Target, a four helix bundle protein from Gemmatimonadota: MGDFRKLVAWQEAKRLAVLSRDAISTLPRDEAFALGAQWRRAAYSVSLNIAEGATQSSPRQFRRYLEIAKGSLDELQGVLELAEALGYVSGTRLSELRLARTHCARLVTGLTRRIAALSGNASPRNASSGNR

Starting antibody Fv: VH: QVQLQESGPGLVKPSQTLSLTCSFSGFSLSNSVYVVGWIRQPSGKGLEWLAHIYSKDSKYYNPSLKSRLTISKDTSKNQVSLKITSVTAADTAVYFCAHNPENHLEFEYWGQGTLVTVSS VL: DIQMTQSTSSLSASVGDRVTITCRASQSIDDQLNWYQQKPGKAVKLLIYKADELQSGVPSRFSGSGSGTDYTLTISSLQQEDFATYFCQQDYELPLTFGQGTKLEIK

Here is the predicted structure of the unmutated complex.
């Protein structure tokens, strides 16, 4: 595996974390330890798990971290829907968050499929069907 | 309709700074999500990515040109700019700006390019 | 850096021909491969992204395929306006890198 800093998937995860931090800073103070904490944990988890997974010596281990990253991206989808419904984010800020999350999810899913193919343990159908 | 137009000096002397500007119409840098990139093409050669910038000011540079590059935007003028310091004949190329409206790195809209010649 | 190689620099064909242009990455890029069309004096045009997704407004005679390191652009029935230079580009890692180009010329 190459340097994780070169991966566009990691670059997008880092950008998503920065966008999330900026959005979280605008939440009502009451949310700092509620929605804000849950949002921050999920957003940071994406980039940190891609980086941790990329340092692993085996493709199977890397895939396990990518699955954690994917779970955090799925949680972020719910976080963004809730933040919109509660009136905390809208407009261009919400659009950037959604696009960054969706792009990151596609890249992580693709990377997970590539890693599974390298290990020889995954069928293409399993990889493609599990990551919608 | 989104349109991009590059402008540059045409001719630059070695060791000087090359400044390029990309102007947008049909699209606003102040109210939109985007990535804008700069790509160059020396005569008869392939394309080389130089830099790109996101709507939230994240910036990325080709390490082969290291600190010679500066990308910036001026949303009030609806422009993105690129500077290349300490130019040499190797920097002679057609320079393109390019854009994706969804932050993806497949560049959907391109300008027609502007030729820059570095000559003593 | 990921090197993108288009082994054919020039290709001659006639209107109506089926044309295939190839692109190889120096490592697996997981379908993060884009195809562009370039004509002199015109803006570069995105044709295909994510290896096989047709860009809006691009004629259906264009298609992309491949996986891993090996990718192809196919034009099923060549038209007069398709004579151009075609480039592949990966967006799997930074720096973004392009193939050298394949010039498609009239026979």
């Amino acid at each position: 595996m190459g340097d994780f800093r070169k991966l566009v998937a990691w670059q997008e995860a880092k950008r998503l974390a920065v966008l999330s931090r900026d959005a979280i800073s605008t939440l009502p103070r009451d949310e700092a330890f509620a929605l804000g904490a849950q949002w921050r944990r999920a957003a940071y988890s994406v980039s940190l798990n891609i980086a941790e997974g990329a340092t692993q010596s085996s493709p199977r281990q890397f895939r396990r971290y990518l699955e954690i990253a994917k779970g955090s991206l799925d949680e972020l989808q719910g976080v963004l829907e809730l933040a919109e419904a509660l009136g905390y984010v809208s407009g261009t800020r919400l659009s950037e968050l959604r696009l960054a999350r969706t792009h990151c999810a596609r890249l992580v899913t693709g990377l997970t499929r590539r890693i599974a193919a390298l290990s020889g343990n995954a069928s293409p159908r399993n990889a493609s069907s599990g990551n919608r | 309709q989104v349109q991009l137009q590059e402008s540059g000096p045409g001719l630059v002397k070695p060791s000087q700074t090359l400044s390029l500007t990309c102007s947008f119409s049909g699209f606003s840098l102040s109210n939109s999500v985007y990535v804008v990139g700069w790509i160059r093409q020396p005569s008869g050669k392939g394309l080389e990515w130089l830099a790109h910038i996101y709507s939230k000011d994240s910036k990325y540079y080709n390490p082969s040109l290291k600190s010679r590059l500066t990308i910036s935007k001026d949303t009030s003028k609806n422009q993105v700019s690129l500077k290349i310091t300490s130019v040499t004949a190797a920097d002679t190329a057609v320079y393109f700006c390019a854009h994706n409206p969804e932050n993806h790195l497949e560049f959907e809209y391109w300008g027609q390019g502007t030729l820059v010649t570095v000559s003593s | 850096d990921i090197q993108m190689t288009q082994s054919t620099s020039s290709l001659s064909a006639s209107v109506g021909d089926r044309v295939t242009i190839t692109c190889r990455a120096s490592q697996s890029i997981d379908d993060q491969l884009n195809w562009y069309q370039q004509k002199p004096g015109k803006a570069v045009k995105l044709l295909i992204y994510k290896a096989d997704e047709l860009q809006s407004g691009v004629p259906s005679r264009f298609s992309g395929s491949g996986s891993g390191t090996d990718y192809t652009l196919t034009i099923s029935s060549l038209q007069q306006e398709d004579f151009a230079t075609y480039f592949c580009q990966q967006d799997y890692e930074l720096p973004l890198t392009f193939g050298q180009g394949t010039k498609l010329e009239i026979k």

The site was almost entirely helical and drew on two stretches of the target, Lys6 to Leu19 and Thr92 to Arg114. The heavy chain lay over target Gln11, Arg15, Glu96, Leu99 and His103, while the light chain covered Lys6 to Val8 and the surface from Leu107 to Arg114. Numbering is sequential along each chain and follows no antibody scheme. All structures and binding changes here were predicted by a model, and none was measured.

Given light Tyr92→Leu, the model expected weaker binding than for the starting design. In CDR-L3, the tyrosine had rested against target Leu7, Leu111 and Arg114, hydrogen bonded to Arg114, and paired its backbone with that of Val8. The leucine variant could not be placed reliably, so its contacts were unknown. Leucine probably lacked the reach and polar tip needed to serve both the hydrophobic patch and the arginine. The starting design remained the parent sequence.

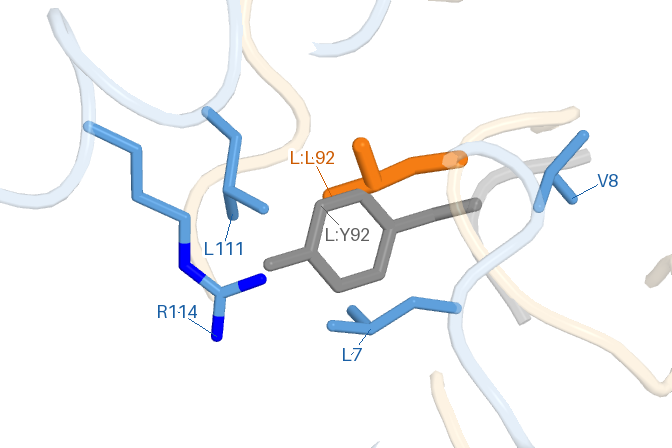
Light Tyr92→Leu, with the old side chain in gray, the new one in orange, and target Leu7, Val8, Leu111 and Arg114 in blue. Only one of the repeated predictions is pictured each time, with dashes for its possible hydrogen bonds; a bond that most other predictions lack is treated as absent in the text.

Heavy His104→Glu pushed predicted binding upward. The histidine, in CDR-H3, had simply leaned on target His103. Glutamate kept that contact, added a hydrogen bond to the same residue, and formed a salt bridge with target Arg106. A carboxylate appeared to suit this basic spot, although a new salt bridge between light Asp31 and target Arg125 may also have contributed. This variant became the parent sequence.

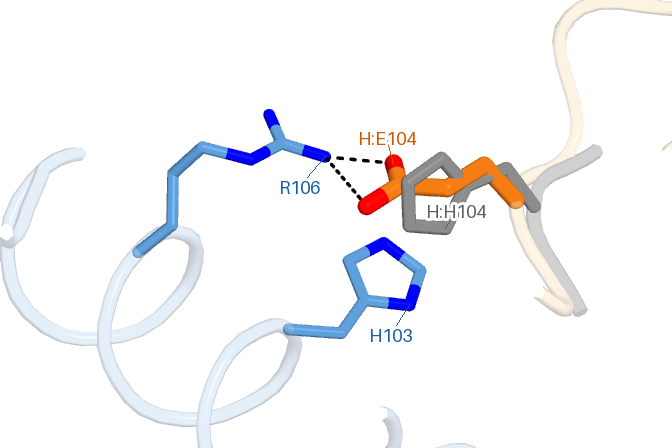
Heavy His104→Glu beside target His103 and Arg106.

With heavy Lys56→Asp, modelled binding improved. The CDR-H2 lysine had touched target Leu19 and Glu96 but carried its positive charge close to Arg93. Aspartate stayed against Leu19 and made a salt bridge with target Arg15. Trading repulsion for attraction seemed to outweigh the losses elsewhere: heavy Asn103 no longer met target Arg15, and light Asp1 gave up a salt bridge with target Lys6. The mutation was carried forward.

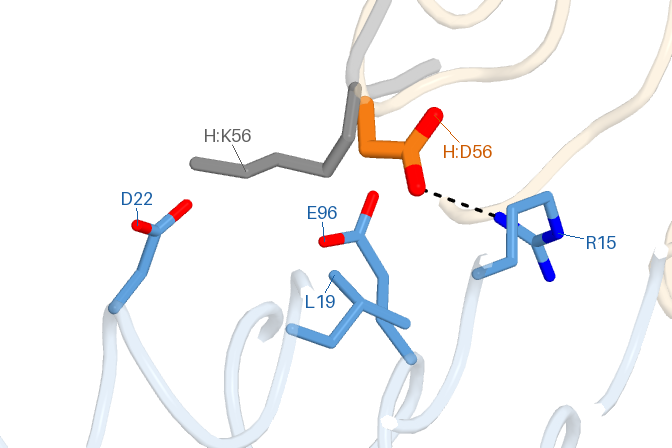
Heavy Lys56→Asp among target Arg15, Leu19, Asp22 and Glu96.

In the heavy Asn103→Gly variant, recognition of the target was predicted to be better. The asparagine, in CDR-H3, had made a backbone hydrogen bond to target His103, whereas glycine only grazed Glu12 and His103. Heavy Asn31 meanwhile gained a backbone hydrogen bond to target Thr92. The local contacts did not explain the gain, but a small, flexible residue may have let the loops settle more comfortably. Glycine joined the parent sequence.

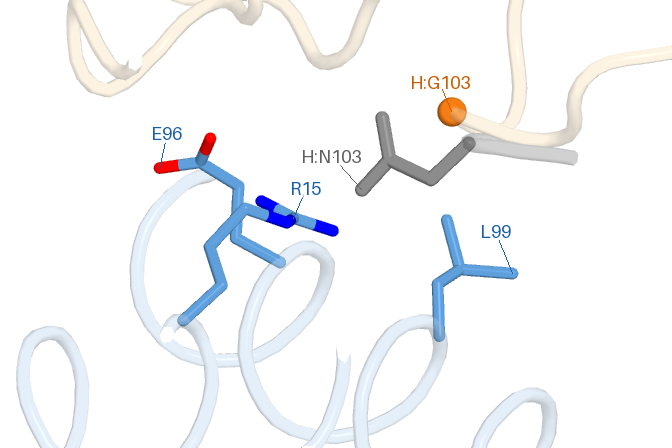
Heavy Asn103→Gly with target Arg15, Glu96 and Leu99.

For heavy Val33→Ala, the model expected greatly diminished binding. The CDR-H1 valine had nestled against target Ser95, Glu96 and Leu99. Alanine still reached Glu96 and Leu99 and made a backbone hydrogen bond to Glu96, which heavy Ser32 now touched as well. However, the Ser95 contact disappeared, as did those of heavy Asn31 with target Thr92 and light Gln32 with target Leu107. Valine's branched shape probably helped seat the antibody on this helix, and it was retained.

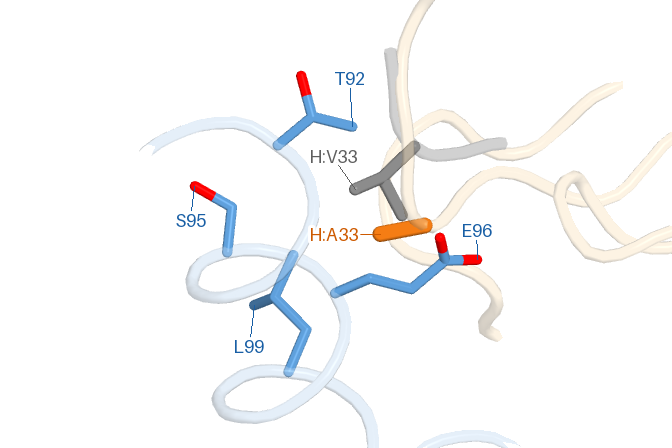
Heavy Val33→Ala near target Thr92, Ser95, Glu96 and Leu99.

Heavy Leu105→Phe moved computed binding downward. Both side chains lay against target Val8 from CDR-H3, so the larger ring found no additional partner. Heavy Tyr54 even gained a hydrogen bond to target Glu12, leaving no clear cause for the decline among the contacts. A rigid ring may have fitted less well beside the valine. The parent sequence kept leucine.

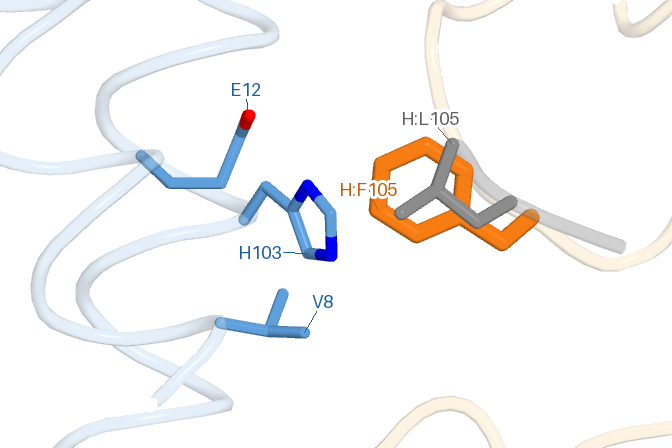
Heavy Leu105→Phe with target Val8, Glu12 and His103.

With heavy Tyr60→Phe, predicted binding weakened. This CDR-H2 tyrosine had both pressed against target Gln11 and hydrogen bonded to it. Phenylalanine preserved the packing but lost the bond. Because the two residues differ only by a hydroxyl, that polar contact was the likely source of tyrosine's advantage, and the mutation was dropped.

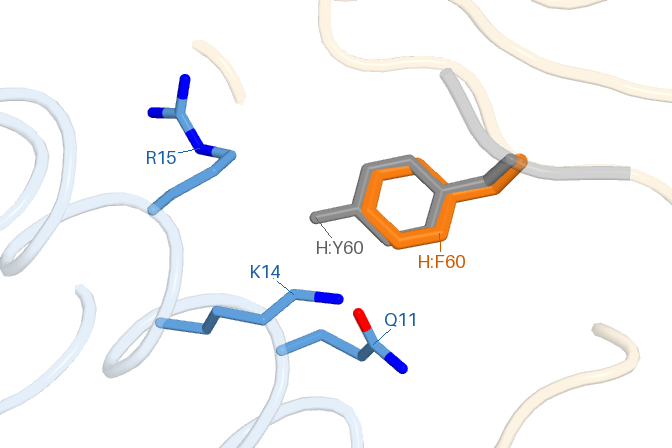
Heavy Tyr60→Phe beside target Gln11, Lys14 and Arg15.

In the heavy Leu105→Tyr variant, modelled recognition was poorer. Tyrosine met target Val8 as leucine had, and its hydroxyl found no partner. Heavy Tyr54 again bonded to target Glu12, while light Gln32 parted from target Leu107. Together with the phenylalanine result, this suggested that the position preferred an aliphatic side chain to a ring. Leucine stayed.

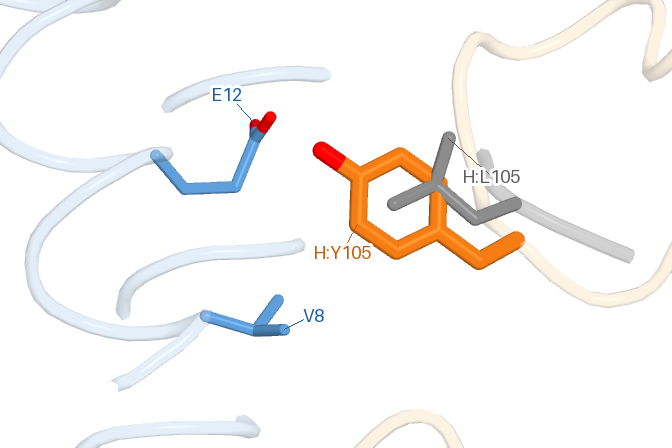
Heavy Leu105→Tyr near target Val8 and Glu12.

Given light Ser28→Tyr, the model expected essentially unaltered binding. The CDR-L1 serine had touched target Arg114. Tyrosine did the same and added a hydrogen bond to that residue's backbone, with some shift in the antibody's position. The shift may have offset whatever the bond offered, and the parent sequence was left as it was.

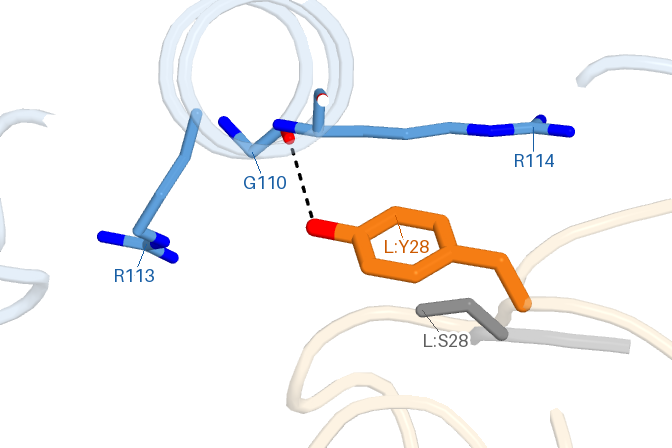
Light Ser28→Tyr with target Gly110, Arg113 and Arg114.

Heavy Asp56→Ile drove predicted binding sharply downward. Aspartate had lain against target Arg15 and Leu19, pairing its charge with the arginine despite the nearby negative Glu96. Isoleucine touched Arg15, Val18 and Leu19 but could form no salt bridge, and heavy Ser58 lost its contact with Arg15. Extra hydrophobic surface was apparently a poor substitute for the charge pair, so aspartate was kept.

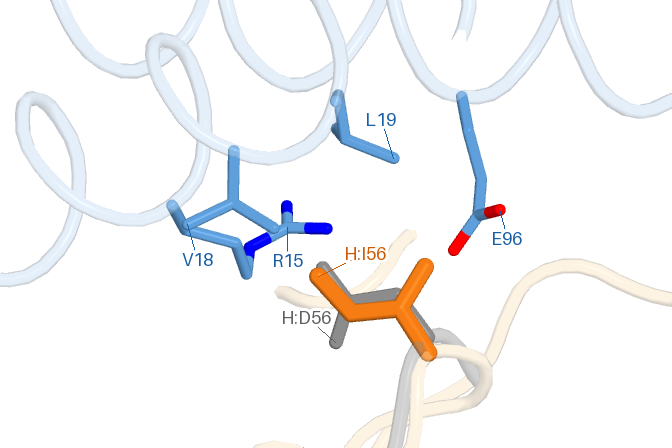
Heavy Asp56→Ile among target Arg15, Val18, Leu19 and Glu96.

With heavy Asp56→Tyr, computed binding weakened greatly. The antibody adopted a different pose, in which tyrosine left target Arg15 and Leu19, hydrogen bonded to Glu12 and His103, and also lay against Glu96, Leu99 and Ala100. These contacts belonged to a rearranged complex and did not compensate. Losing the salt bridge while adding bulk probably made the original arrangement unfavorable, and the variant was set aside.

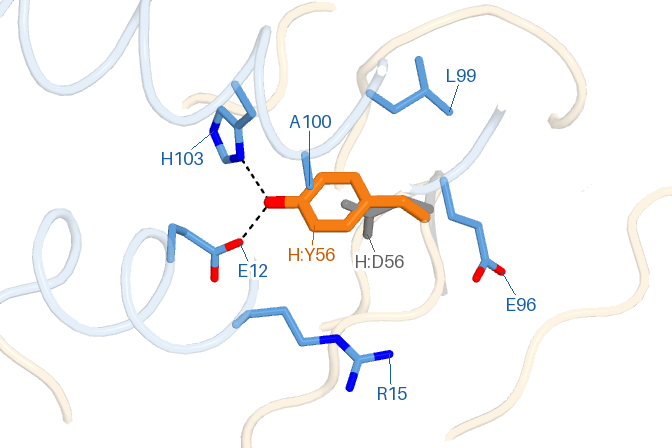
Heavy Asp56→Tyr, with the old binder laid onto the new pose, near target Glu12, Arg15, Glu96, Leu99 and His103.

In the heavy Gly103→Tyr variant, predicted recognition was far poorer. Where glycine had made only glancing contact, tyrosine reached target Arg15, Glu96, Leu99 and Ala100 and formed a backbone hydrogen bond to His103. Heavy Tyr54 gained a hydrogen bond to target Glu12, and heavy Tyr60 to the backbone of target Gln11. Yet heavy Asn31 let go of target Thr92, and light Gln32 of target Leu107. The ring may have acted as a wedge, gaining local contact at the expense of the wider fit. Glycine remained.

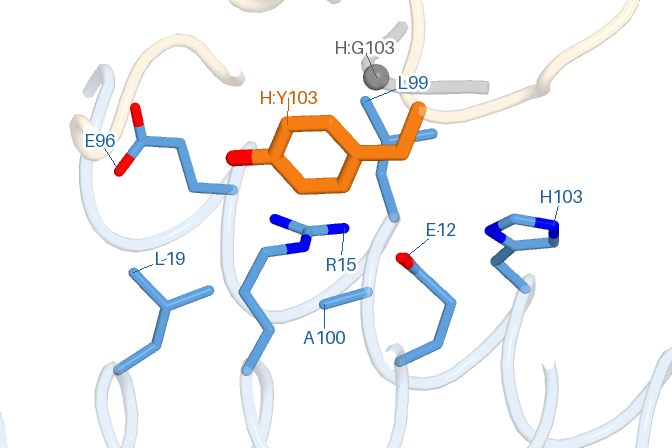
Heavy Gly103→Tyr among target Arg15, Glu96, Leu99, Ala100 and His103.

For light Glu93→Asp, the model expected much weaker binding. The CDR-L3 glutamate had stretched along target Lys6 and Leu7, while aspartate reached only Lys6. The antibody shifted, and heavy Ser58 came away from target Arg15. Since the charge was unchanged, side chain length or its effect on loop shape was the likely cause. The parent sequence kept glutamate.

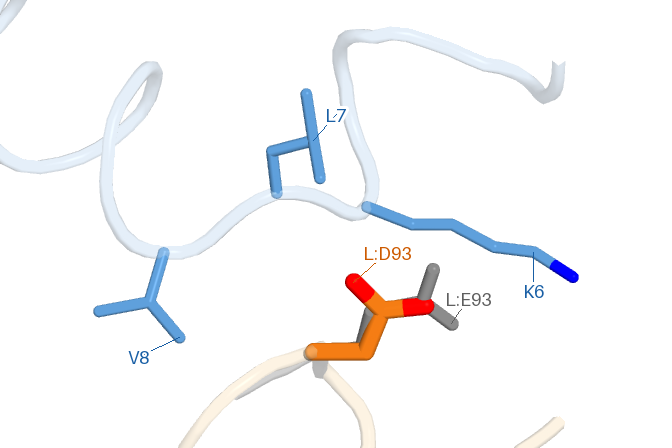
Light Glu93→Asp beside target Lys6, Leu7 and Val8.

Heavy Val33→Leu sent modelled binding steeply downward. Valine had fitted against target Ser95, Glu96 and Leu99, but with leucine the model found no dependable arrangement of the complex. Alanine had also fared badly, which suggested a close requirement for size and shape that hydrophobicity alone did not meet. Valine was again retained.

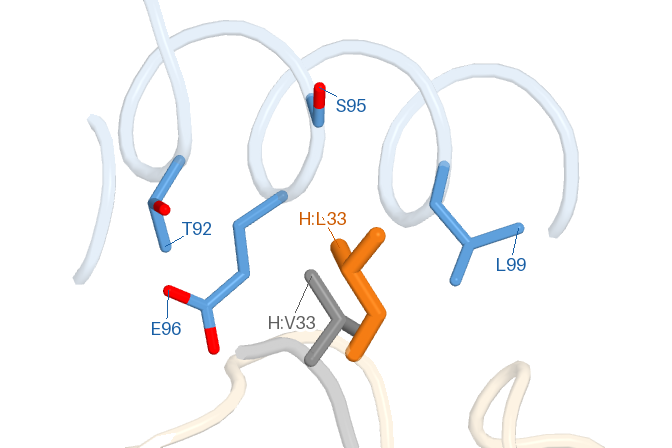
Heavy Val33→Leu with target Thr92, Ser95, Glu96 and Leu99.

With heavy Asp56→Phe, predicted binding fell far below that of the parent sequence. The variant's placement was too uncertain for its contacts to be read. Like isoleucine and tyrosine, phenylalanine could not reproduce the salt bridge to target Arg15, the simplest explanation for all three results. Aspartate stayed in place.

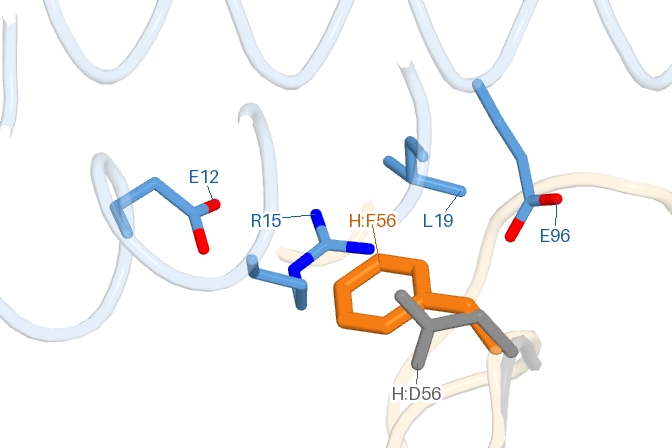
Heavy Asp56→Phe, laid onto the earlier design's pose, near target Glu12, Arg15, Leu19 and Glu96.

The best design combined heavy Lys56→Asp, Asn103→Gly and His104→Glu with an unchanged light chain. It was predicted to bind far better than the starting design, and its interface was modelled with confidence.

Final sequence: VH: QVQLQESGPGLVKPSQTLSLTCSFSGFSLSNSVYVVGWIRQPSGKGLEWLAHIYSDDSKYYNPSLKSRLTISKDTSKNQVSLKITSVTAADTAVYFCAHNPEGELEFEYWGQGTLVTVSS VL: DIQMTQSTSSLSASVGDRVTITCRASQSIDDQLNWYQQKPGKAVKLLIYKADELQSGVPSRFSGSGSGTDYTLTISSLQQEDFATYFCQQDYELPLTFGQGTKLEIK

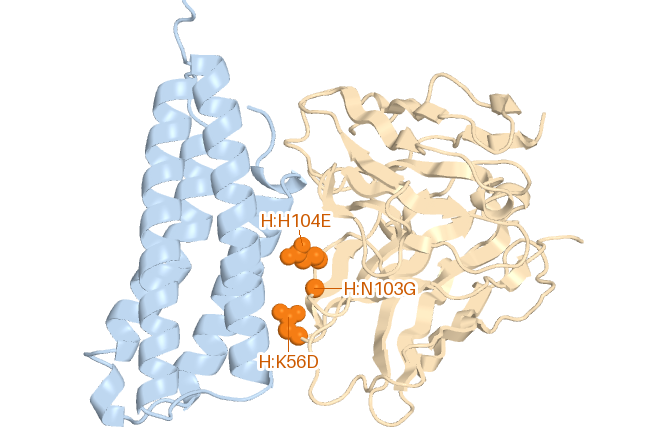
The whole final complex, with the target in pale blue, the antibody in pale orange, and side chains that differ from the start as orange spheres.

Overall, the predictions favored acidic side chains facing the target's arginines, with heavy Asp56 at Arg15 and heavy Glu104 at Arg106 and His103. Next to that glutamate, they preferred glycine at heavy 103. Packing was best served by aliphatic residues of the appropriate size, heavy Val33 against target Ser95, Glu96 and Leu99, and heavy Leu105 against target Val8. Tyrosine was favored where it could both pack and hydrogen bond, at heavy 60 facing target Gln11 and at light 92 facing target Leu7, Leu111 and Arg114. Light Tyr92 and Leu94 also paired with the target's backbone at Val8 and Lys6, and between them light 93 did better with the full length of glutamate. Light 28 accepted either serine or tyrosine.

The predictions argued against lysine or bulky uncharged residues at heavy 56, aromatic rings at heavy 103 and 105, shrinking or enlarging heavy Val33, removing the hydroxyl of heavy Tyr60, and shortening light Tyr92 or Glu93. On this surface they rewarded matched charge and close fit over added bulk.